Mutating an antibody Fv against an Oceanimonas DUF3820 protein

The surface the antibody covers is mostly helical, edged by a loop near the target's N-terminus, and it mixes aliphatic side chains with polar and charged ones. The target is a DUF3820 family protein from Oceanimonas, possibly just one domain of it. Every structure and binding effect described here is computed, and none has been measured.

Target sequence: MAESVLPGLDQAGLLRIIRKPMPYGKYRGQPLLRLPLAYLCWMERKGWPEGALGAELALIYELKHNGLDQALYGWVRPEQQG

Starting Fv: VH: QVQLQQSGAELVKPGASVKLSCKASGYTSTIFNIYWVKQRPGQGLEWIGEISMFFEYKNFNEKFKSKATLTVDKSSSTAYMQLSSLTSEDSAVYYCTRISRYNYWGQGTLVTVSA VL: DIQMTQSPASLSVSVGETVTITCRASENIDGLLAWYQQKQGKSPQLLVYASDELEDGVPSRFSGSGSGTQYSLKINSLQSEDFGSYYCQHFYRSPRTFGGGTKLEIK

Predicted complex (target, then binder):
């Protein structure tokens, strides 16, 4: 079902990606979905990291760029203070 | 090659409805949204609303919430906007687009409401 | 809703001049602003993404800048093909409102 709608990505895979903690940088430890879009724009300009993290960040970038993250915030822990 | 192809011009009577289409091609994923923009002759751009292709998640400019209905057909990668209870104020070019690092605008669909 | 105040509404200028168009957001939009150019009878075209990133193929005489609530598009040494309308749009949250536009005309 999810595979026919999102080839190569099911609901469990999406949940895993959006909840994954950022492994380094200014937002280390934050769920990827919680990364600010402006930070992701900066990373895209520099080039995504190689491997799985780069692909996952590119997906988060696309989700946030299209406003789809608004529907997903309930699935990750609340942002601490800003 | 990502493209947004819009349906052809419409000439309609006041009080009728019209359904505009926007077909996306060249995408490898359905996880994106399409948003719609209105432009009356000689006027600026107005954001109408958006719809997620995957989640059917919708947001509207409050001004258009009772005027526009947004739907998608995932199997054809096509977004639709129905405009209801048409008046002369609805005569405009309507674009579909998405916010992206790349330039993805449809060619626009002219709707003319005339008695 | 975030309101975008774009100025000036129109400009009459000569080829070779430098033009600055501004957009003020009613609240912080964190650099999440795009600039578009629209030629008569055509779809808008993206010029600048995320405040200051020039799109591929856009001449280097165009530049974007700003942060917080204040943003600008600058055109150095204006060329004849630059005449048309310009719009800013934020994409910080829905609704993703546009500025009122700037019509750039040849003097």
């Amino acid at each position: 079902m999810a595979e026919s709608v999102l080839p190569g990505l099911d609901q469990a895979g999406l949940l895993r990606i959006i909840r994954k903690p950022m492994p380094y940088g200014k937002y280390r430890g934050q769920p990827l979905l919680r990364l600010p879009l402006a930070y992701l724009c900066w990373m895209e300009r520099k080039g995504w990291p190689e491997g799985a993290l780069g692909a996952e960040l590119a997906l988060i970038y696309e989700l946030k760029h299209n406003g789809l993250d608004q529907a997903l915030y309930g699935w990750v822990r609340p942002e601490q203070q800003g | 090659q990502v493209q947004l192809q819009q349906s052809g011009a419409e000439l309609v009577k006041p009080g009728a409805s019209v359904k505009l289409s926007c077909k996306a091609s060249g995408y490898t994923s359905t996880i994106f949204n399409i948003y719609w923009v209105k432009q009356r002759p000689g006027q600026g751009l107005e954001w109408i609303g958006e719809i997620s292709m995957f989640f059917e998640y919708k947001n509207f400019n409050e001004k258009f919430k009772s005027k526009a209905t947004l739907t998608v057909d995932k199997s054809s990668s096509t977004a639709y906007m129905q405009l209801s209870s048409l008046t002369s104020e609805d005569s405009a070019v309507y674009y579909c687009t998405r916010i992206s690092r790349y330039n993805y605008w449809g060619q626009g669909t002219l709707v003319t409401v005339s008695a | 809703d975030i309101q975008m105040t774009q100025s000036p509404a129109s400009l009459s200028v000569s080829v070779g001049e430098t033009v600055t168009i501004t957009c003020r957001a009613s609240e912080n939009i964190d650099g999440l602003l795009a600039w578009y150019q629209q030629k008569q009878g055509k779809s808008p075209q993206l010029l600048v993404y995320a405040s200051d990133e020039l799109e591929d193929g856009v001449p280097s005489r165009f530049s974007g800048s700003g942060s917080g609530t204040q943003y600008s598009l600058k055109i150095n040494s204006l060329q004849s093909e630059d005449f048309g309308s310009y719009y800013c749009q934020h994409f910080y949250r829905s609704p993703r409102t546009f500025g009122g536009g700037t019509k750039l005309e040849i003097k």

Residues are numbered sequentially along each chain, rather than by an antibody scheme. Each step mutates the parent, the best design so far, and is compared with it.

The first step combines VH Y57R in CDR-H2 with VL L32K/Y49F, in CDR-L1 and the framework. The starting Fv has no reliable docking position, so the old residues have no assignable partners. Predicted affinity is lower. Two added positive charges and a lost hydroxyl leave the placement unresolved, with no contacts to explain the decline.

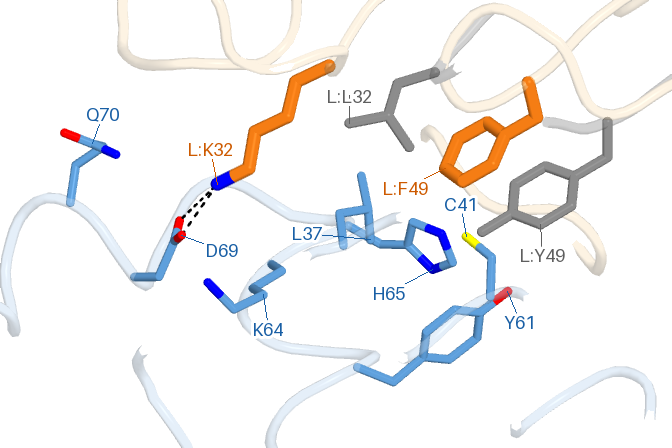
VL L32K/Y49F near target L37, Y61, K64 and H65, with old side chains gray, new ones orange and target residues blue. The close-ups each come from a single predicted structure, whose polar contacts are dashed; the text counts only contacts that most of the models share.

Next come VH N59Y/S100N, in CDR-H2 and CDR-H3, and VL L32V, again at positions without known partners. The set is expected to hurt. The model still cannot place the Fv, so the cause is unclear, and the starting design remains the parent.

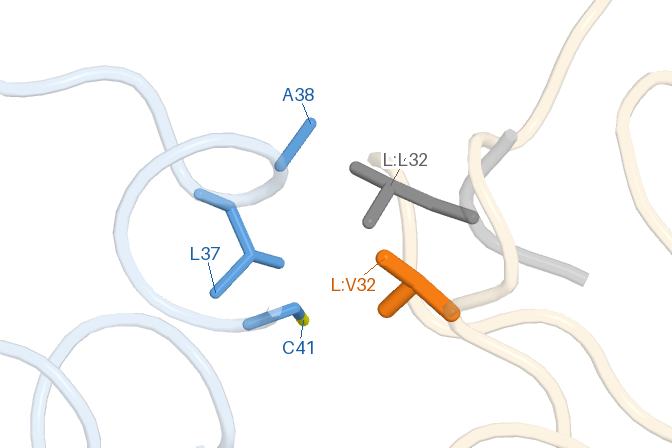
VL L32V with target L37, A38 and C41.

VH F54D and VL E53D put an aspartate into the second CDR of each chain, replacing residues whose contacts are undefined. Predicted affinity is much higher, and both are carried forward. The Fv now has a defined position, with VL D53 lying against target R45 in a salt bridge, while VH D54 makes no consistent contact. Glutamate has the same charge, so the shorter reach of D53 may matter, though removing the phenylalanine could contribute as well.

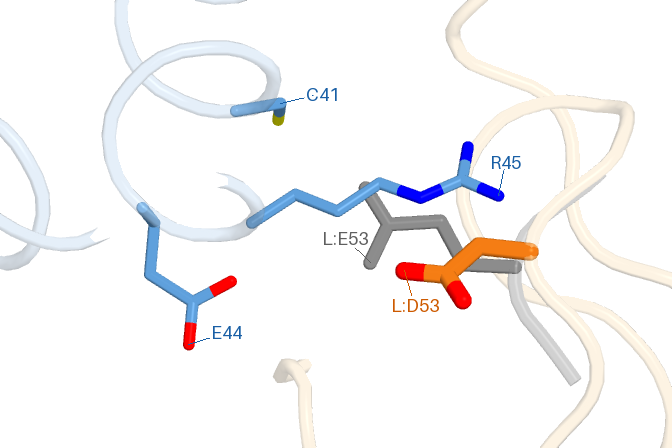
VL E53D with target C41, E44 and R45.

VH Y104V is then paired with VL D30I. In the new parent, Y104 of CDR-H3 has no regular partner and D30 of CDR-L1 rests on target A38. The pair is predicted to be very harmful, and the docking becomes uncertain. Isoleucine looks a reasonable neighbor for alanine, so the contacts offer little explanation.

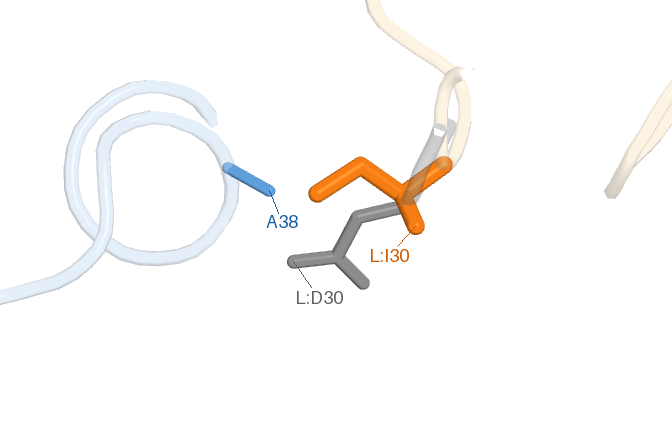
VL D30I beside target A38.

The following step makes VH R98Y/I99F in CDR-H3 and VL S94T in CDR-L3. R98 forms a salt bridge with target E62 and a hydrogen bond to N66. I99 lies against target H65, with a backbone hydrogen bond to it, and S94 has no consistent partner. Predicted affinity is higher, and this triple mutant becomes the parent. Y98 only grazes E62 and N66, F99 keeps both interactions with H65, and T94 brushes target Q70. Nearby, VH S100 gains a hydrogen bond to E62 and VH R101 settles against target Y61. The loop as a whole may sit better, compensating for the lost salt bridge.

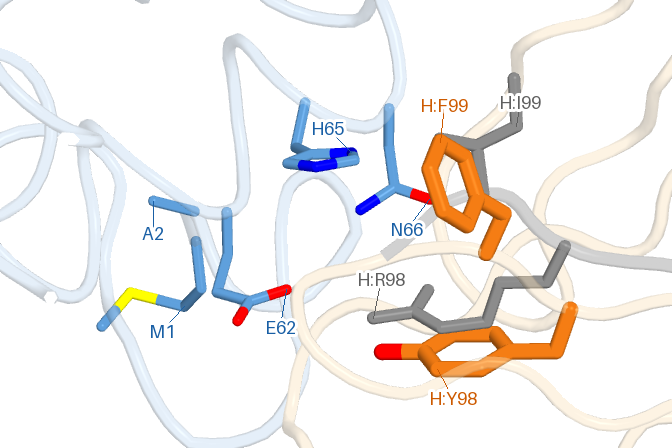
VH R98Y/I99F with target E62, H65 and N66.

VH Y57R and VL Y49G replace two tyrosines. Y57 covers target G67 and L68, while Y49 lies against target C41 and H65 and hydrogen-bonds to Y61 and H65. Together they are expected to hurt badly, and no dependable complex emerges. Glycine can supply neither the ring nor the hydroxyl of Y49, a plausible cause, although the two mutations are not separated.

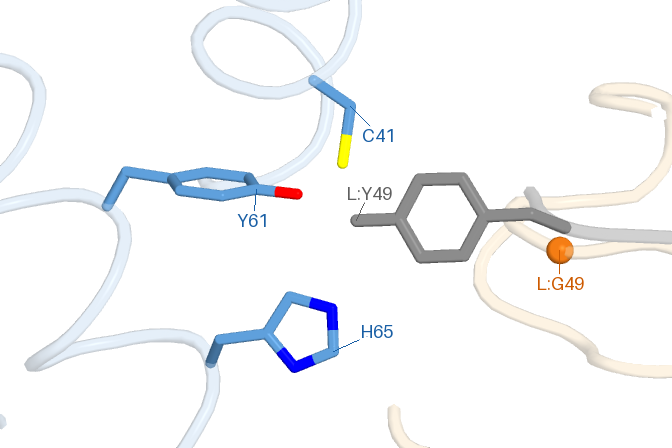
VL Y49G, laid onto the parent's pose, with target C41, Y61 and H65.

Another step couples VH D54E with VL Y49E. D54 now skims target S4 and P7, and Y49 sits among C41, Y61 and H65. Predicted affinity is far lower, with the Fv's position in doubt. Glutamate at VL 49 removes a ring and could bring negative charge close to target E44.

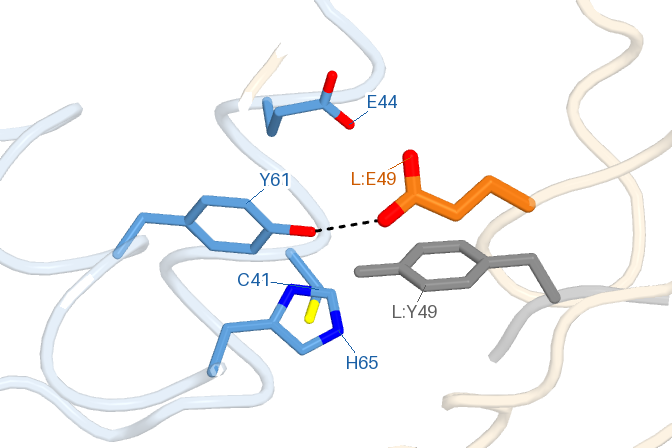
VL Y49E with target C41, E44, Y61 and H65.

VL D30S/L32G shrinks two CDR-L1 residues, D30 on target A38 and L32 on L37 and A38. This is predicted to be strongly harmful. The model finds no settled arrangement, perhaps because glycine leaves that small hydrophobic patch uncovered.

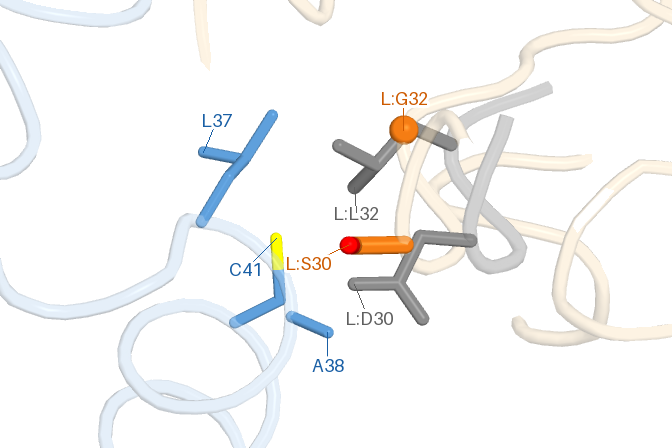
VL D30S/L32G with target L37, A38 and C41.

VH D54N comes with VL A50F/T94S. D54 lightly meets target S4 and P7, T94 lightly meets Q70, and A50 in CDR-L2 has no steady partner. Predicted affinity is much lower, and the Fv shifts. N54 hydrogen-bonds to target E62, F50 reaches A38 and W42, and S94 has no lasting contact. VH N33 and Y35 gain interactions around target H65 and N66, but VH I31 leaves L63, N66 and L68. The new contacts apparently do not repay that loss.

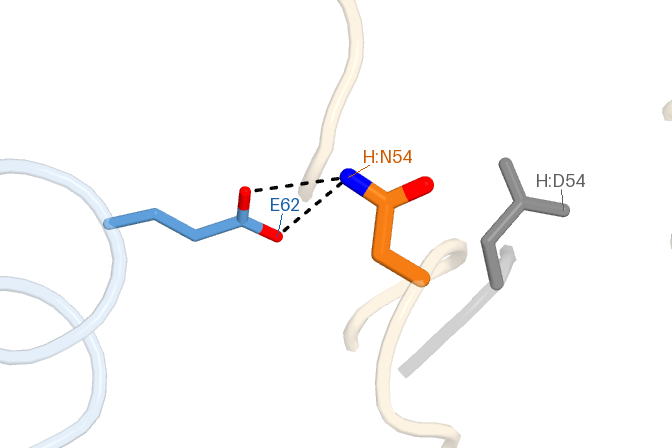
VH D54N near target E62, with the parent laid onto the new pose.

With VH D54I and VL L32Y, the residues replaced are the aspartate at the edge of target S4 and P7 and the leucine over L37 and A38. The combination is expected to hurt greatly. In a displaced pose, I54 has no stable partner, while Y32 touches target L37 and hydrogen-bonds to K64 and D69. VL A50 also reaches L37, but VH I31 and F55 lose target L68, and VH N33 no longer lies against N66. Accommodating the larger tyrosine may pull VH from its seat.

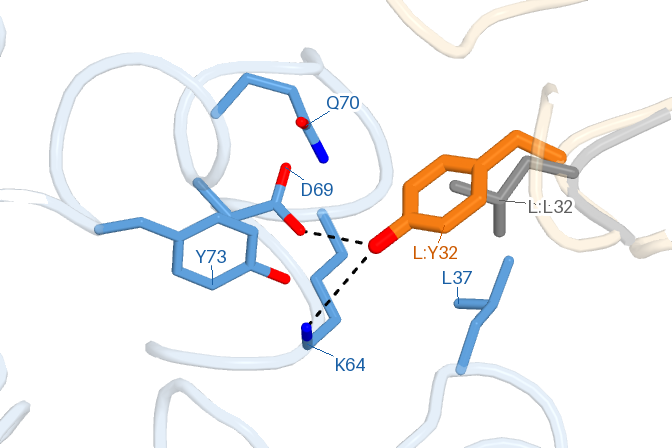
VL L32Y with target L37, K64 and D69, the parent laid onto the new pose.

VH I31W and VL Y49H alter two well-connected residues. I31 in CDR-H1 contacts target L6, E62, L63, N66 and L68, and Y49 engages C41, Y61 and H65. The pair is predicted to be harmless but brings no clear gain, so the parent stays. The Fv moves, with W31 against target L9, D10, Q11 and L14, and H49 still touching and hydrogen-bonding to H65. VH N33 trades target N66 for G67 and L68, and VH F55 trades L6 for A71. One set of contacts seems to substitute for another.

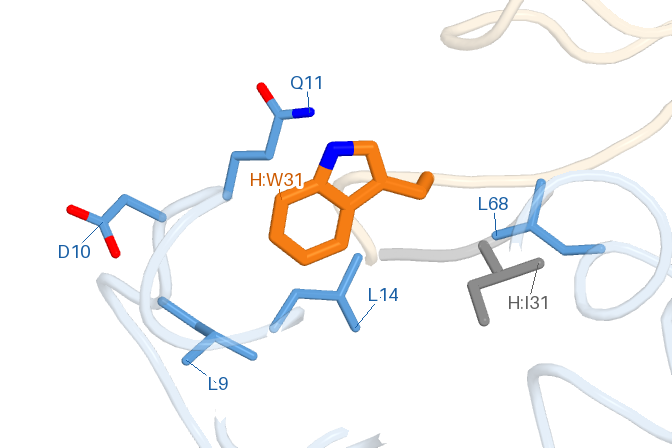
VH I31W with target L9, D10, Q11 and L14, the parent laid onto the new pose.

Next are VH Y57L/S100N and VL D30I. Y57 lies over target G67 and L68, S100 hydrogen-bonds to E62, and D30 meets A38. Predicted affinity is far lower, and the binding mode is unresolved. Asparagine may not fit where serine reaches E62, but S100N and D30I have each appeared in an earlier losing combination, and neither is tested alone.

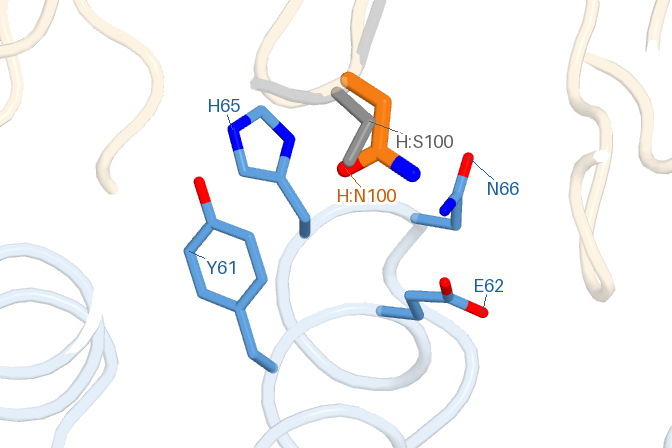
VH S100N with target Y61, E62, H65 and N66.

VH N33L/E50Y and VL L32F add hydrophobic bulk. N33 rests on target N66 and hydrogen-bonds to its backbone, E50 just reaches N66, and L32 covers L37 and A38. The three are predicted to be very harmful, leaving no trustworthy pose. Leucine cannot make a side-chain hydrogen bond, and the two rings may crowd the interface.

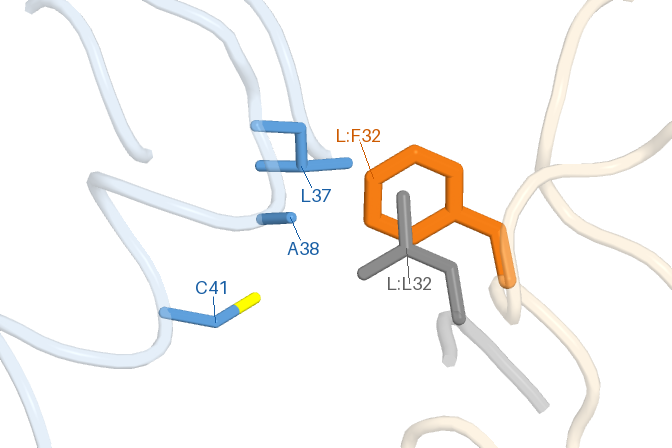
VL L32F with target L37, A38 and C41.

VH D54F/Y98R/F99Y restores two starting residues and adds a hydroxyl to the ring at 99. D54 and Y98 make only glancing contacts, with target S4 and P7 and with E62 and N66 respectively, while F99 holds H65. Predicted affinity is much lower, and the docking loses definition. This fits the earlier gains with D54 and Y98, although the new hydroxyl could also be responsible.

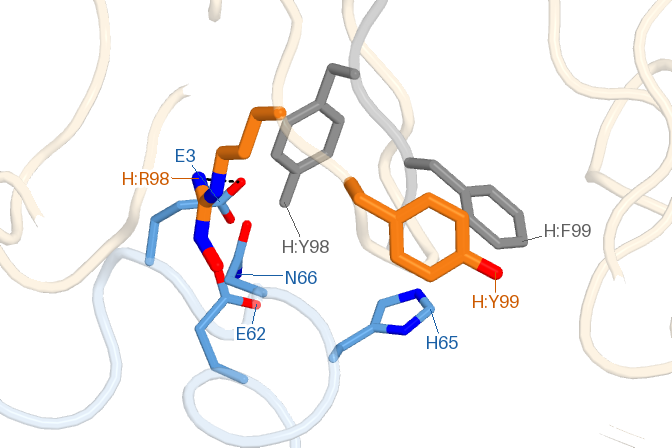
VH Y98R/F99Y with target E62, H65 and N66.

VL L32Y/F91L changes two neighbors of target L37. L32 also touches A38, and F91 in CDR-L3 also touches H65. The exchange is expected to hurt severely, and the Fv cannot be placed with confidence. Moving aromatic bulk from 91 to 32 probably spoils the fit around L37.

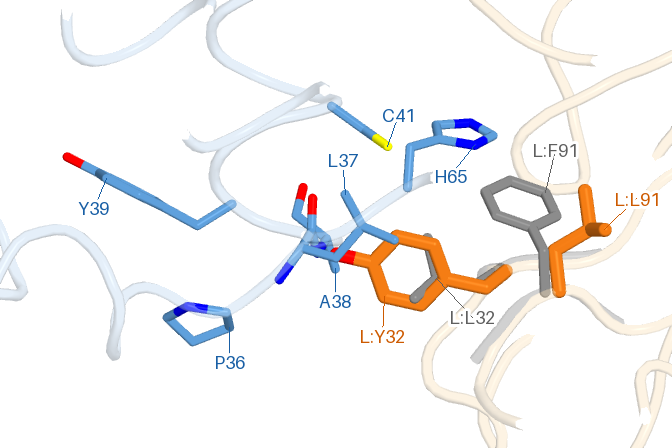
VL L32Y/F91L, laid onto the parent's pose, with target L37, A38 and H65.

VH F99A and VL Y49S/T94V come next. F99 and Y49 both lie against target H65, and T94 grazes Q70. Predicted affinity is far lower, with no well-defined complex. Stripping two rings from around the same histidine is the likeliest explanation.

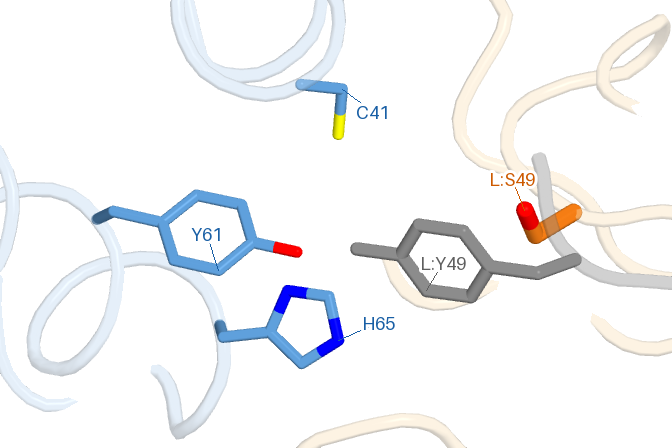
VL Y49S with target C41, Y61 and H65.

VH T30D/D54P is combined with VL Y49K. T30 and D54 skim the target's N-terminal loop, at L6 and P7 and at S4 and P7, while Y49 occupies its site by H65. This set is predicted to be highly harmful, and the pose becomes unreliable. Lysine lacks the tyrosine's flat face, and proline may distort CDR-H2.

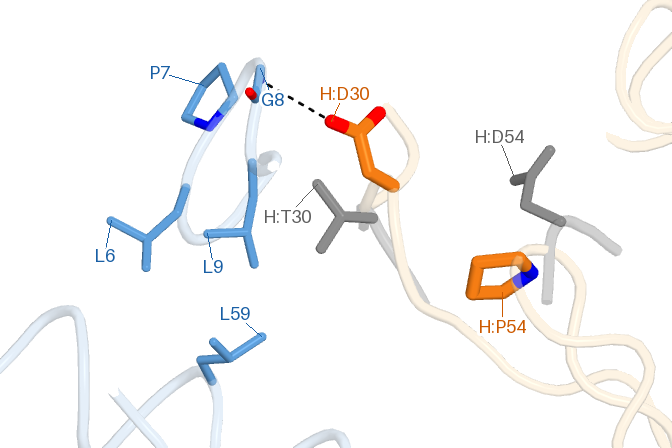
VH T30D/D54P with target L6, P7 and L9.

VH N33S/Y57R changes the asparagine that hydrogen-bonds to the backbone of target N66 and the tyrosine over G67 and L68. The pair is expected to help and is kept. S33 preserves the contact and that bond, and adds a hydrogen bond from its own backbone to N66. R57 lies along target L68 and A71. VH Y35 and N59 gain hydrogen bonds to the backbone of target H65 and G67, and VH Y98 gains one to E62, though VH I31 loses L68. The smaller serine may let VH approach more closely. Since Y57R is present here, its earlier losses may reflect the accompanying mutations, which both times included a change at VL Y49.

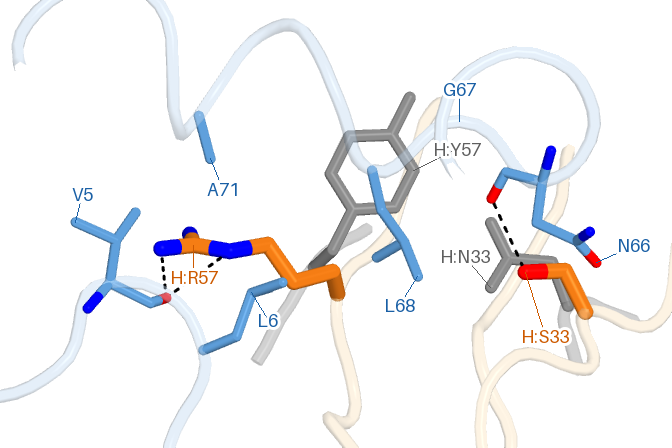
VH N33S/Y57R with target N66, G67, L68 and A71.

This is the best design overall, carrying VH N33S/F54D/Y57R/R98Y/I99F and VL E53D/S94T. Its interface is confidently modelled, and its predicted affinity is much higher than at the start.

Final Fv: VH: QVQLQQSGAELVKPGASVKLSCKASGYTSTIFSIYWVKQRPGQGLEWIGEISMDFERKNFNEKFKSKATLTVDKSSSTAYMQLSSLTSEDSAVYYCTYFSRYNYWGQGTLVTVSA VL: DIQMTQSPASLSVSVGETVTITCRASENIDGLLAWYQQKQGKSPQLLVYASDDLEDGVPSRFSGSGSGTQYSLKINSLQSEDFGSYYCQHFYRTPRTFGGGTKLEIK

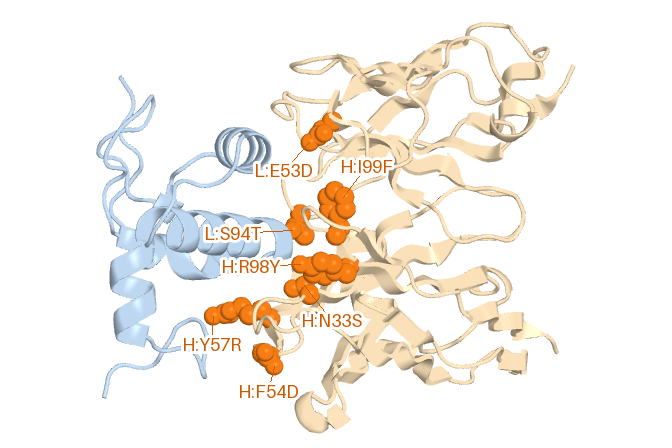
The final complex, with the target pale blue, the Fv pale orange and side chains that differ from the start as orange spheres.

The predictions favor a binder built around target H65. Aromatic residues at VH 99 and VL 91 lie against it, and tyrosine at VL 49 hydrogen-bonds to it and to Y61 while covering C41. The target backbone from H65 to G67 suits hydrogen-bonding partners, here VH S33, Y35 and N59 and VL R96. Target E62 takes hydroxyls from VH Y98 and S100, while R45 pairs with VL D52 and D53, and E44 with VH R101.

The nonpolar margins favor leucine at VL 32 over target L37 and A38, isoleucine at VH 31 against L59 and L63, and phenylalanine at VH 55 against L6, P7, L9 and L68. The long side chain of VH R57 covers L68 and A71.

The predictions argue against small or charged residues at VL 49, where only histidine appears in a variant that matches its parent. They also disfavor enlarging or shrinking VL L32, and replacing VH D54 or VL D30 despite their modest contacts. Since every step changes several residues, these preferences are inferences from combinations.